A minibinder against D-aminoacyl-tRNA deacylase

The binder covers a surface of D-aminoacyl-tRNA deacylase made up of an exposed β-strand, a lysine-bearing helix and neighboring loops with aromatic side chains.

Target sequence: MKAIVQRVLSASVTVDSQLVSSISKGLLVFAAVGPDDDESDAANLAGKVLKMKFWDDEEGGKWKKNVIDIEGEILCVSQFTLLANTKKGSKPDFHGAMAPDRAKALYETFFQKVQQGYHPERVKDGVFQAMMQVALVNDGPVTLELNTPDKRAQLRPQKTDKLSKLKGTETPGSSSDAT

Starting binder, 75 residues: GDDDDAGMTVTLLDPDGGEPLDDAAPIGALSLAERRRRAAAIKERWKDRYSPELLDDLAALYINLTARPEDLEAQ

Predicted starting complex, target first:
Amino acid sequence: MKAIVQRVLSASVTVDSQLVSSISKGLLVFAAVGPDDDESDAANLAGKVLKMKFWDDEEGGKWKKNVIDIEGEILCVSQFTLLANTKKGSKPDFHGAMAPDRAKALYETFFQKVQQGYHPERVKDGVFQAMMQVALVNDGPVTLELNTPDKRAQLRPQKTDKLSKLKGTETPGSSSDAT
Amino acid sequence: GDDDDAGMTVTLLDPDGGEPLDDAAPIGALSLAERRRRAAAIKERWKDRYSPELLDDLAALYINLTARPEDLEAQ
């Protein structure tokens, strides 16, 4: 499961010229569900979104407070194009994406786990796989990509070696995970 | 139900283009030497694009995200 996480002063989602949701200071999270993802991926990603420390403390200590500590808001948006692979040419390759019905259920699990780990009223959603206009005011900027483990790469690293190996499911040598 | 960092990776993205500042890194699993090396490489690679203050802040964030839990508890 993949997420792009952005620290924002504000963010909003509009669909068909209708404002769907908006937040003030907090995190904007674009999430995509891969074909081998399960509830553990959704839970782990939700937990990391909530725990990452993107704000200073009251004493000016850098990177000490998470989104909950600052009483911020979280806007979650589903985005299957995050799994696009362009190494096969100029066209995006969406082969790493899950079937829409399974992806919807698992994305909703991710969203519910973010809400349950915080306040439901401070965690907002877009519209699953809609054409959304996302507006934001970046804070920093701070932008990062999170990936849960690629289970296919660990079992059968064959046809899509670039996707699994390029994302560093293994590191050379020593203190890597149990590969 | 897993350990919160088991096999997860993080990539910081550059503010303007969304390009990786450095390769993807395992969350909570880099040695001190590797964290320092990658943090220094980020600052050197991007020094002509971003202020030293921003790069220092992003390097510190990178270190916090990739540091092993035992290394952080020593602070």

All structures and binding outcomes here are computed rather than measured. Target residues are marked as such, and all others belong to the binder.

Initially, Thr9, Thr11 and Leu13 form backbone hydrogen bonds with target Asn147, Glu145 and Thr143, while the binder's second helix lies against target Met52, Phe54, Lys62 and Trp63. Each step applies two swaps to the current lead, the best design so far.

Step 1. Taken together, Ala6Met and Val10Ile are predicted to disfavor binding. Loop position 6 only grazes target Pro149 with either side chain. On the strand, Val10 rests against target Leu144 and Leu146, whereas Ile10 keeps only the latter and the binder shifts. The extra carbon may fit poorly here.

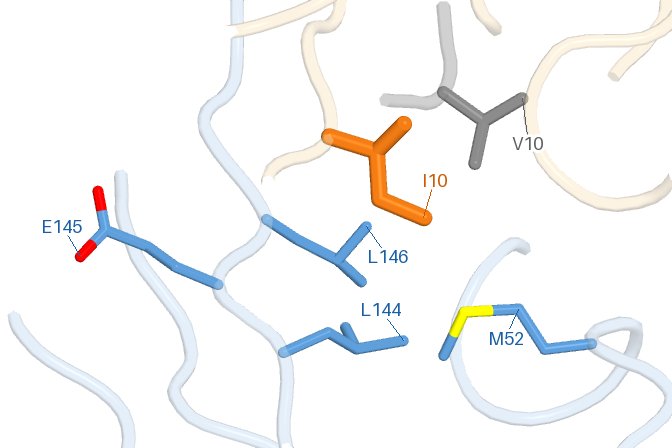
Val10Ile near target Met52, Leu144, Glu145 and Leu146, with the old side chain gray, the new one orange and target residues blue. The close-ups each come from a single predicted structure, whose polar contacts are dashed; the text counts only contacts that most of the models share.

Step 2. When Asp5Glu and Asn64Ala are introduced, the modelled complex is weaker. The longer Glu5 keeps the loop's salt bridge to target Lys48 and adds packing against it. In the second helix, Ala64 gives up light contact with target Lys62 and Trp63. Neither change clearly explains the loss.

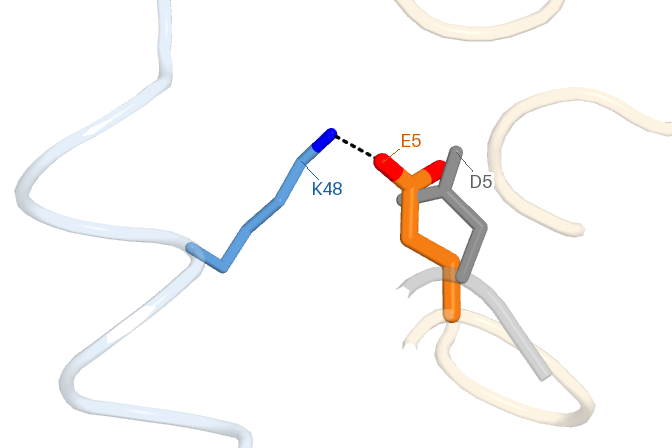
Asp5Glu beside target Lys48.

Step 3. Thr9Ile with Asp57Glu weakens predicted binding. Ile9 preserves the backbone bond to target Asn147. In the second helix, Glu57 retains the salt bridge to target Lys62 but loses a backbone hydrogen bond to target Trp63. The binder moves, bringing Leu65 onto target Phe54 and taking Val10 and Leu12 off target Leu144, which may loosen the strand.

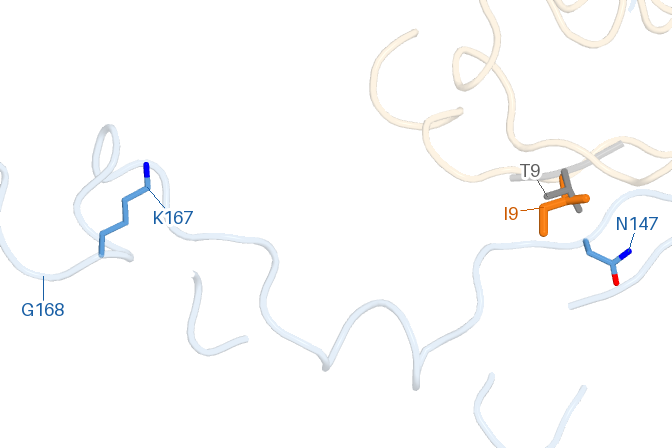
Thr9Ile with target Asn147, Lys167 and Gly168.

Step 4. The computed outcome for Asp3Val and Leu65Tyr, relative to the current lead, is a loss. Val3 gains a loop contact with target Gly47. Tyr65 keeps leucine's contact with target Met52, adds target Phe54 and Leu144, and hydrogen-bonds to the backbone of target Lys53. However, the binder shifts and Ile27 leaves target Lys48, so accommodating the ring may carry a cost elsewhere.

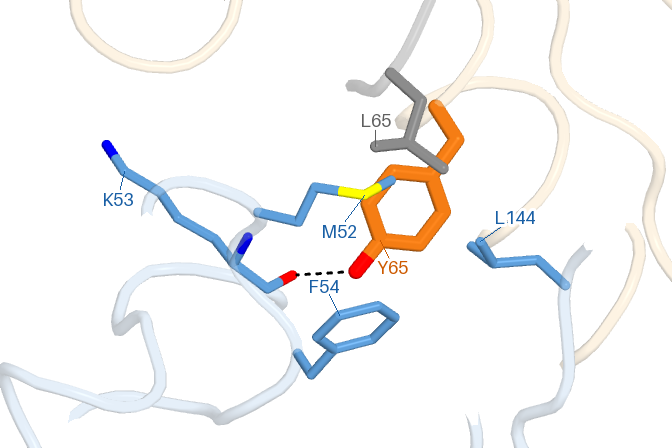
Leu65Tyr among target Met52, Lys53, Phe54 and Leu144.

Step 5. If tested, Leu13His with Ser31Tyr is expected to come out about level with the current lead. His13 keeps the backbone bond and packing at target Thr143 but loses target Leu144, which also trades Leu12 for Leu65 as a partner. Loop position 31 makes no lasting contact either way. The starting design remains the lead.

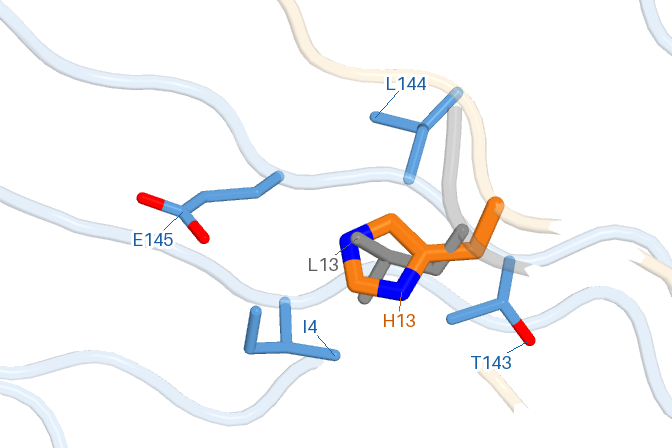
Leu13His with target Ile4, Thr143, Leu144 and Glu145.

Step 6. As a result of Gly7Asp and Asp57Ser, predicted affinity is lost. Asp7 presses against target Pro149, which glycine only brushes, and Ser57 keeps the backbone bond to target Trp63 without the salt bridge to target Lys62. Leu12 and Leu13 both slip off target Leu144. Replacing a flexible glycine just before the strand may disturb its placement.

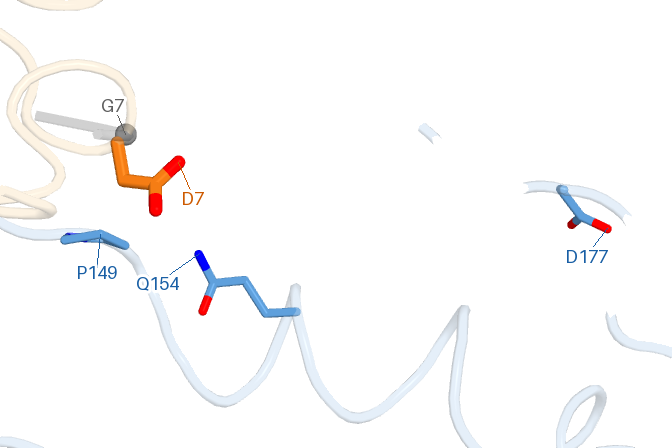
Gly7Asp with target Pro149, Gln154 and Asp177.

Step 7. As a pair, Asp23Pro and Asn64Glu appear to favor binding in the model. Loop position 23 has no stable target contact, and Glu64 only skims target Trp63. Target Leu144 gains Leu65 while losing Leu12 and Leu13. These contacts offer no clear explanation, though proline may stiffen the loop and glutamate may suit the nearby target lysines. Both swaps are carried forward.

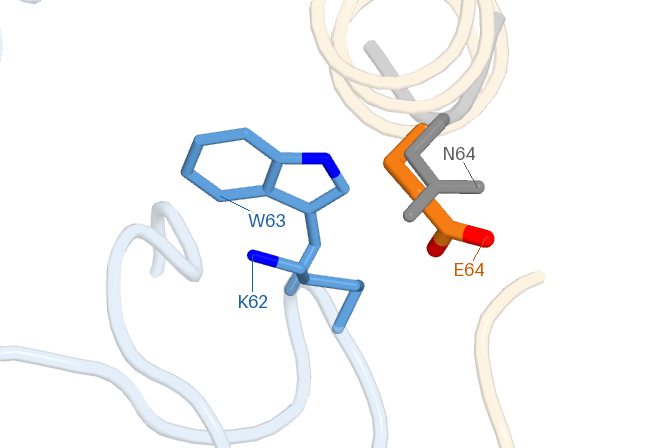
Asn64Glu near target Lys62 and Trp63.

Step 8. With Gly7Asp and Thr9Ser introduced, the predicted complex is far weaker. Ser9 still bonds to the backbone of target Asn147 and Asp7 just reaches target Pro149, but the binder shifts and the salt bridge from Asp5 to target Lys48 breaks. A second loss involving Gly7Asp casts suspicion on it, although serine also favors strands less than threonine does.

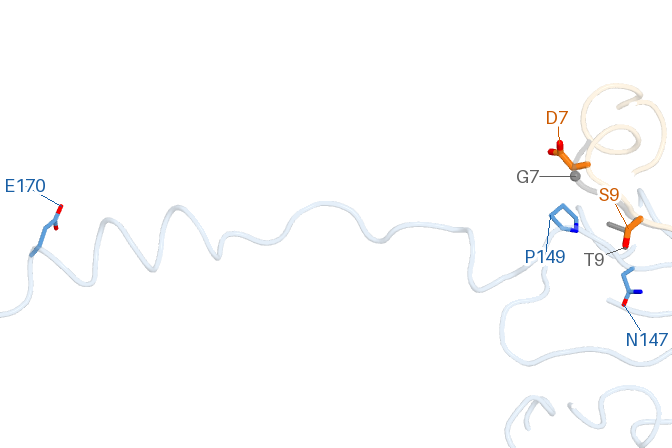
Thr9Ser and Gly7Asp with target Asn147, Pro149 and Glu170.

Step 9. Leu54Asp and Ala60Asp, both in the second helix, strengthen predicted binding. Unlike the leucine, Asp54 settles against target Pro141, while position 60 stays in glancing contact with target Trp63. Leu13 regains target Leu144, and Leu61 adds target Val142. Closer packing and added negative charge facing a lysine-rich surface may both contribute. This design becomes the current lead.

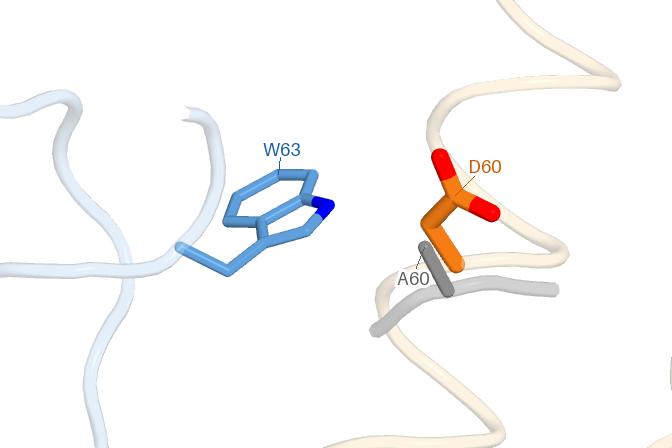
Ala60Asp beside target Trp63.

Step 10. Against the current lead, the computed result for Gly18Arg and Arg45Lys is a large loss. Arg18 gives its loop a new hydrogen bond to target Gln6, position 45 in the first helix stays out of contact, and Leu61 loses target Val142. These modest changes hardly explain the drop, but the loop may depend on glycine's backbone freedom.

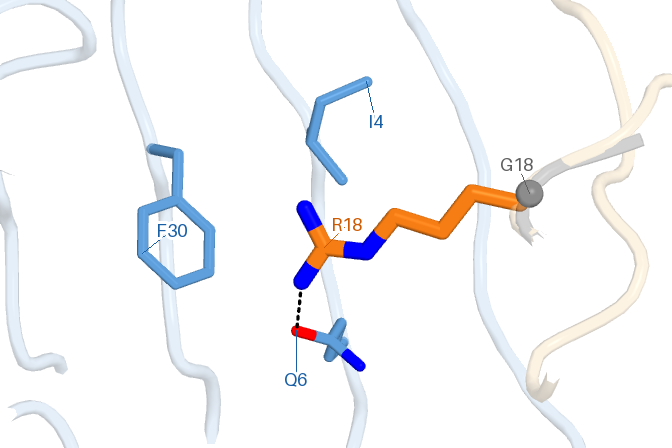
Gly18Arg with target Ile4, Gln6 and Phe30.

Step 11. Asp14Thr with Pro52Ala is expected to finish behind the current lead. Neither position, one just past the strand and one in the second helix, holds a target contact before or after. Glu64 gains a salt bridge to target Lys53, but Leu13 loses target Leu144 and Leu61 loses target Val142, suggesting an indirect effect through the binder's shape.

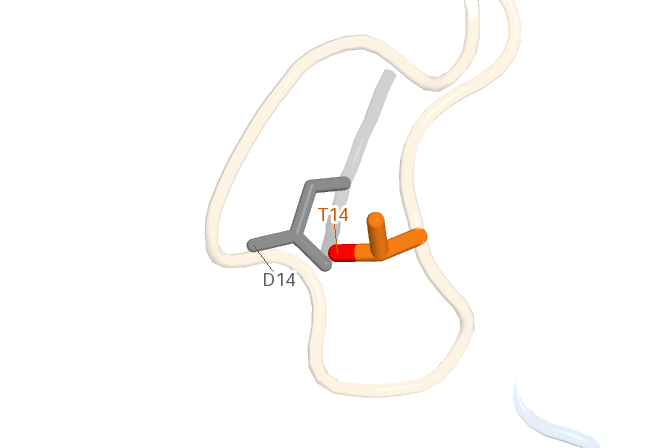
Asp14Thr, with no target residue close enough to draw.

Step 12. Following Leu13Ser and Asp60Thr, predicted affinity falls sharply. In the lead, Leu13 lies across target Thr143, Leu144 and Glu145, while Asp60 merely brushes target Trp63. The variant cannot be placed reliably, so its contacts are unknown. Small, polar serine plausibly fails to replace leucine's packing.

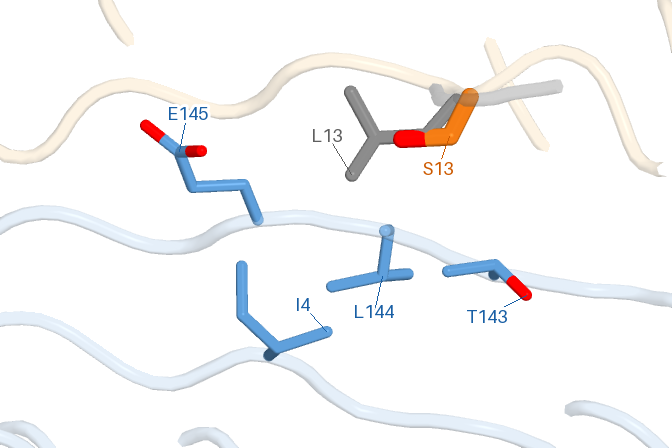
Leu13Ser with target Ile4, Thr143, Leu144 and Glu145.

Step 13. In combination, Asp5Asn and Leu13Phe are predicted to disfavor binding strongly. No dependable binding arrangement emerges. Asparagine removes the charge that pairs with target Lys48, and phenylalanine may be too bulky for leucine's place on the target strand. Either could be responsible, particularly as the smaller histidine ring is tolerated in step 5.

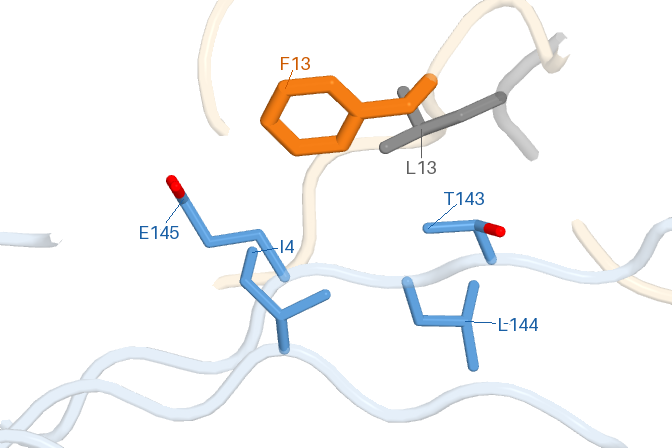
Leu13Phe with target Ile4, Thr143, Leu144 and Glu145.

Step 14. When Leu61Glu and Glu73Gln are introduced, the modelled complex is much weaker. Its geometry is too uncertain to assign contacts. In the lead, Leu61 nestles against target Phe54, Trp63 and Val142, whereas Glu73 in the third helix has no regular target partner. Placing a charge in that hydrophobic patch is the likelier cause.

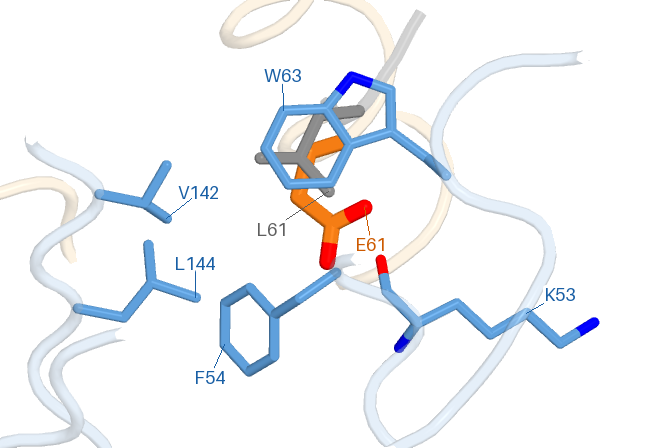
Leu61Glu among target Lys53, Phe54, Trp63, Val142 and Leu144.

Step 15. Ala24Pro and Arg35Ala strengthen computed binding. Neither loop position 24 nor position 35 in the first helix engages the target before or after, so contacts do not explain the gain. A second proline may further restrain the loop, and removing arginine makes the binder more negative. Both swaps join the current lead.

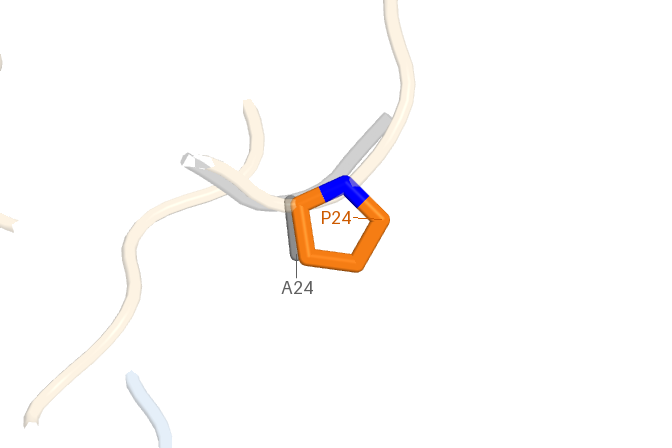
Ala24Pro, with the old binder laid onto the new pose and no target residue close enough to draw.

Step 16. The predicted outcome for Asp57Ser and Asp60Ser, compared with the current lead, is roughly a wash. Ser57 gives up the salt bridge to target Lys62, while Ser60 turns a marginal contact with target Trp63 into a hydrogen bond as the binder shifts. One change may offset the other, and neither is kept.

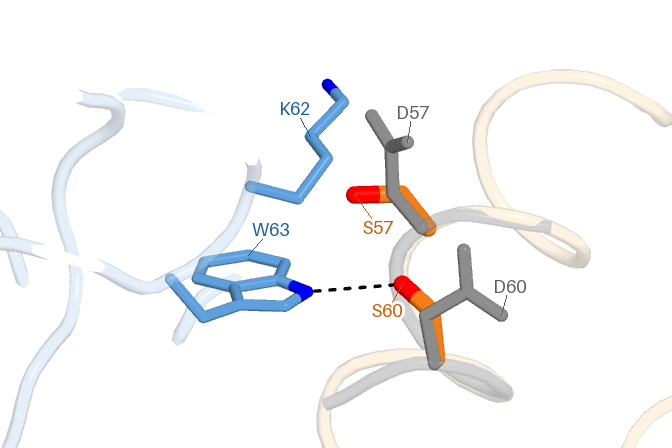
Asp57Ser and Asp60Ser near target Lys62 and Trp63.

The best design is the lead from step 15, which carries Asp23Pro, Ala24Pro, Arg35Ala, Leu54Asp, Ala60Asp and Asn64Glu. It is predicted to bind far better than the start, with a confidently modelled interface. Because the swaps come in pairs, none earns individual credit.

Final sequence: GDDDDAGMTVTLLDPDGGEPLDPPAPIGALSLAEARRRAAAIKERWKDRYSPEDLDDLADLYIELTARPEDLEAQ

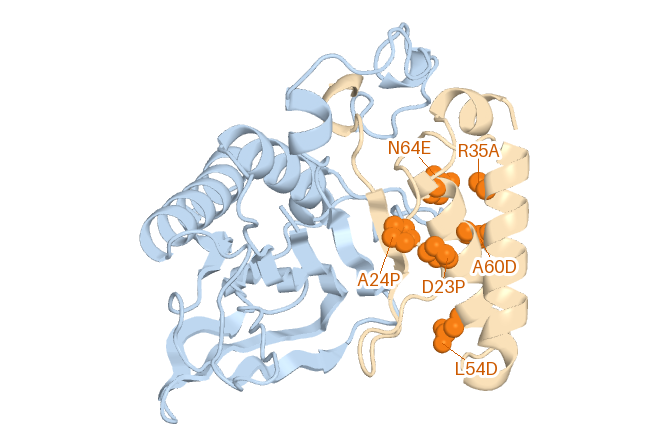
The final complex, with the target pale blue, the binder pale orange and side chains that differ from the start as orange spheres.

The predictions favor a binder whose residues 9 to 13 pair with the backbone of target Thr143 to Asn147, with threonine at 9 and aliphatic Val10, Leu12 and Leu13 around target Leu144. The second helix supplies further hydrophobic packing: Leu61 on target Phe54 and Trp63, and Leu65 on target Met52. Pro15, Tyr50, Asp54 and Leu58 gather around target Pro141.

At the rim, the favored design has acidic residues, with Asp4, Asp5 and Asp57 meeting target Lys51, Lys48 and Lys62, although the last bridge appears replaceable. Extra acids in the second helix and prolines at 23 and 24 accompany the predicted gains. The paired results argue against a charge at 61, serine or phenylalanine at 13, added bulk at 10 or 65, and replacing Gly7 or Gly18. A new contact does not by itself improve predicted binding, especially when existing packing is lost along with it.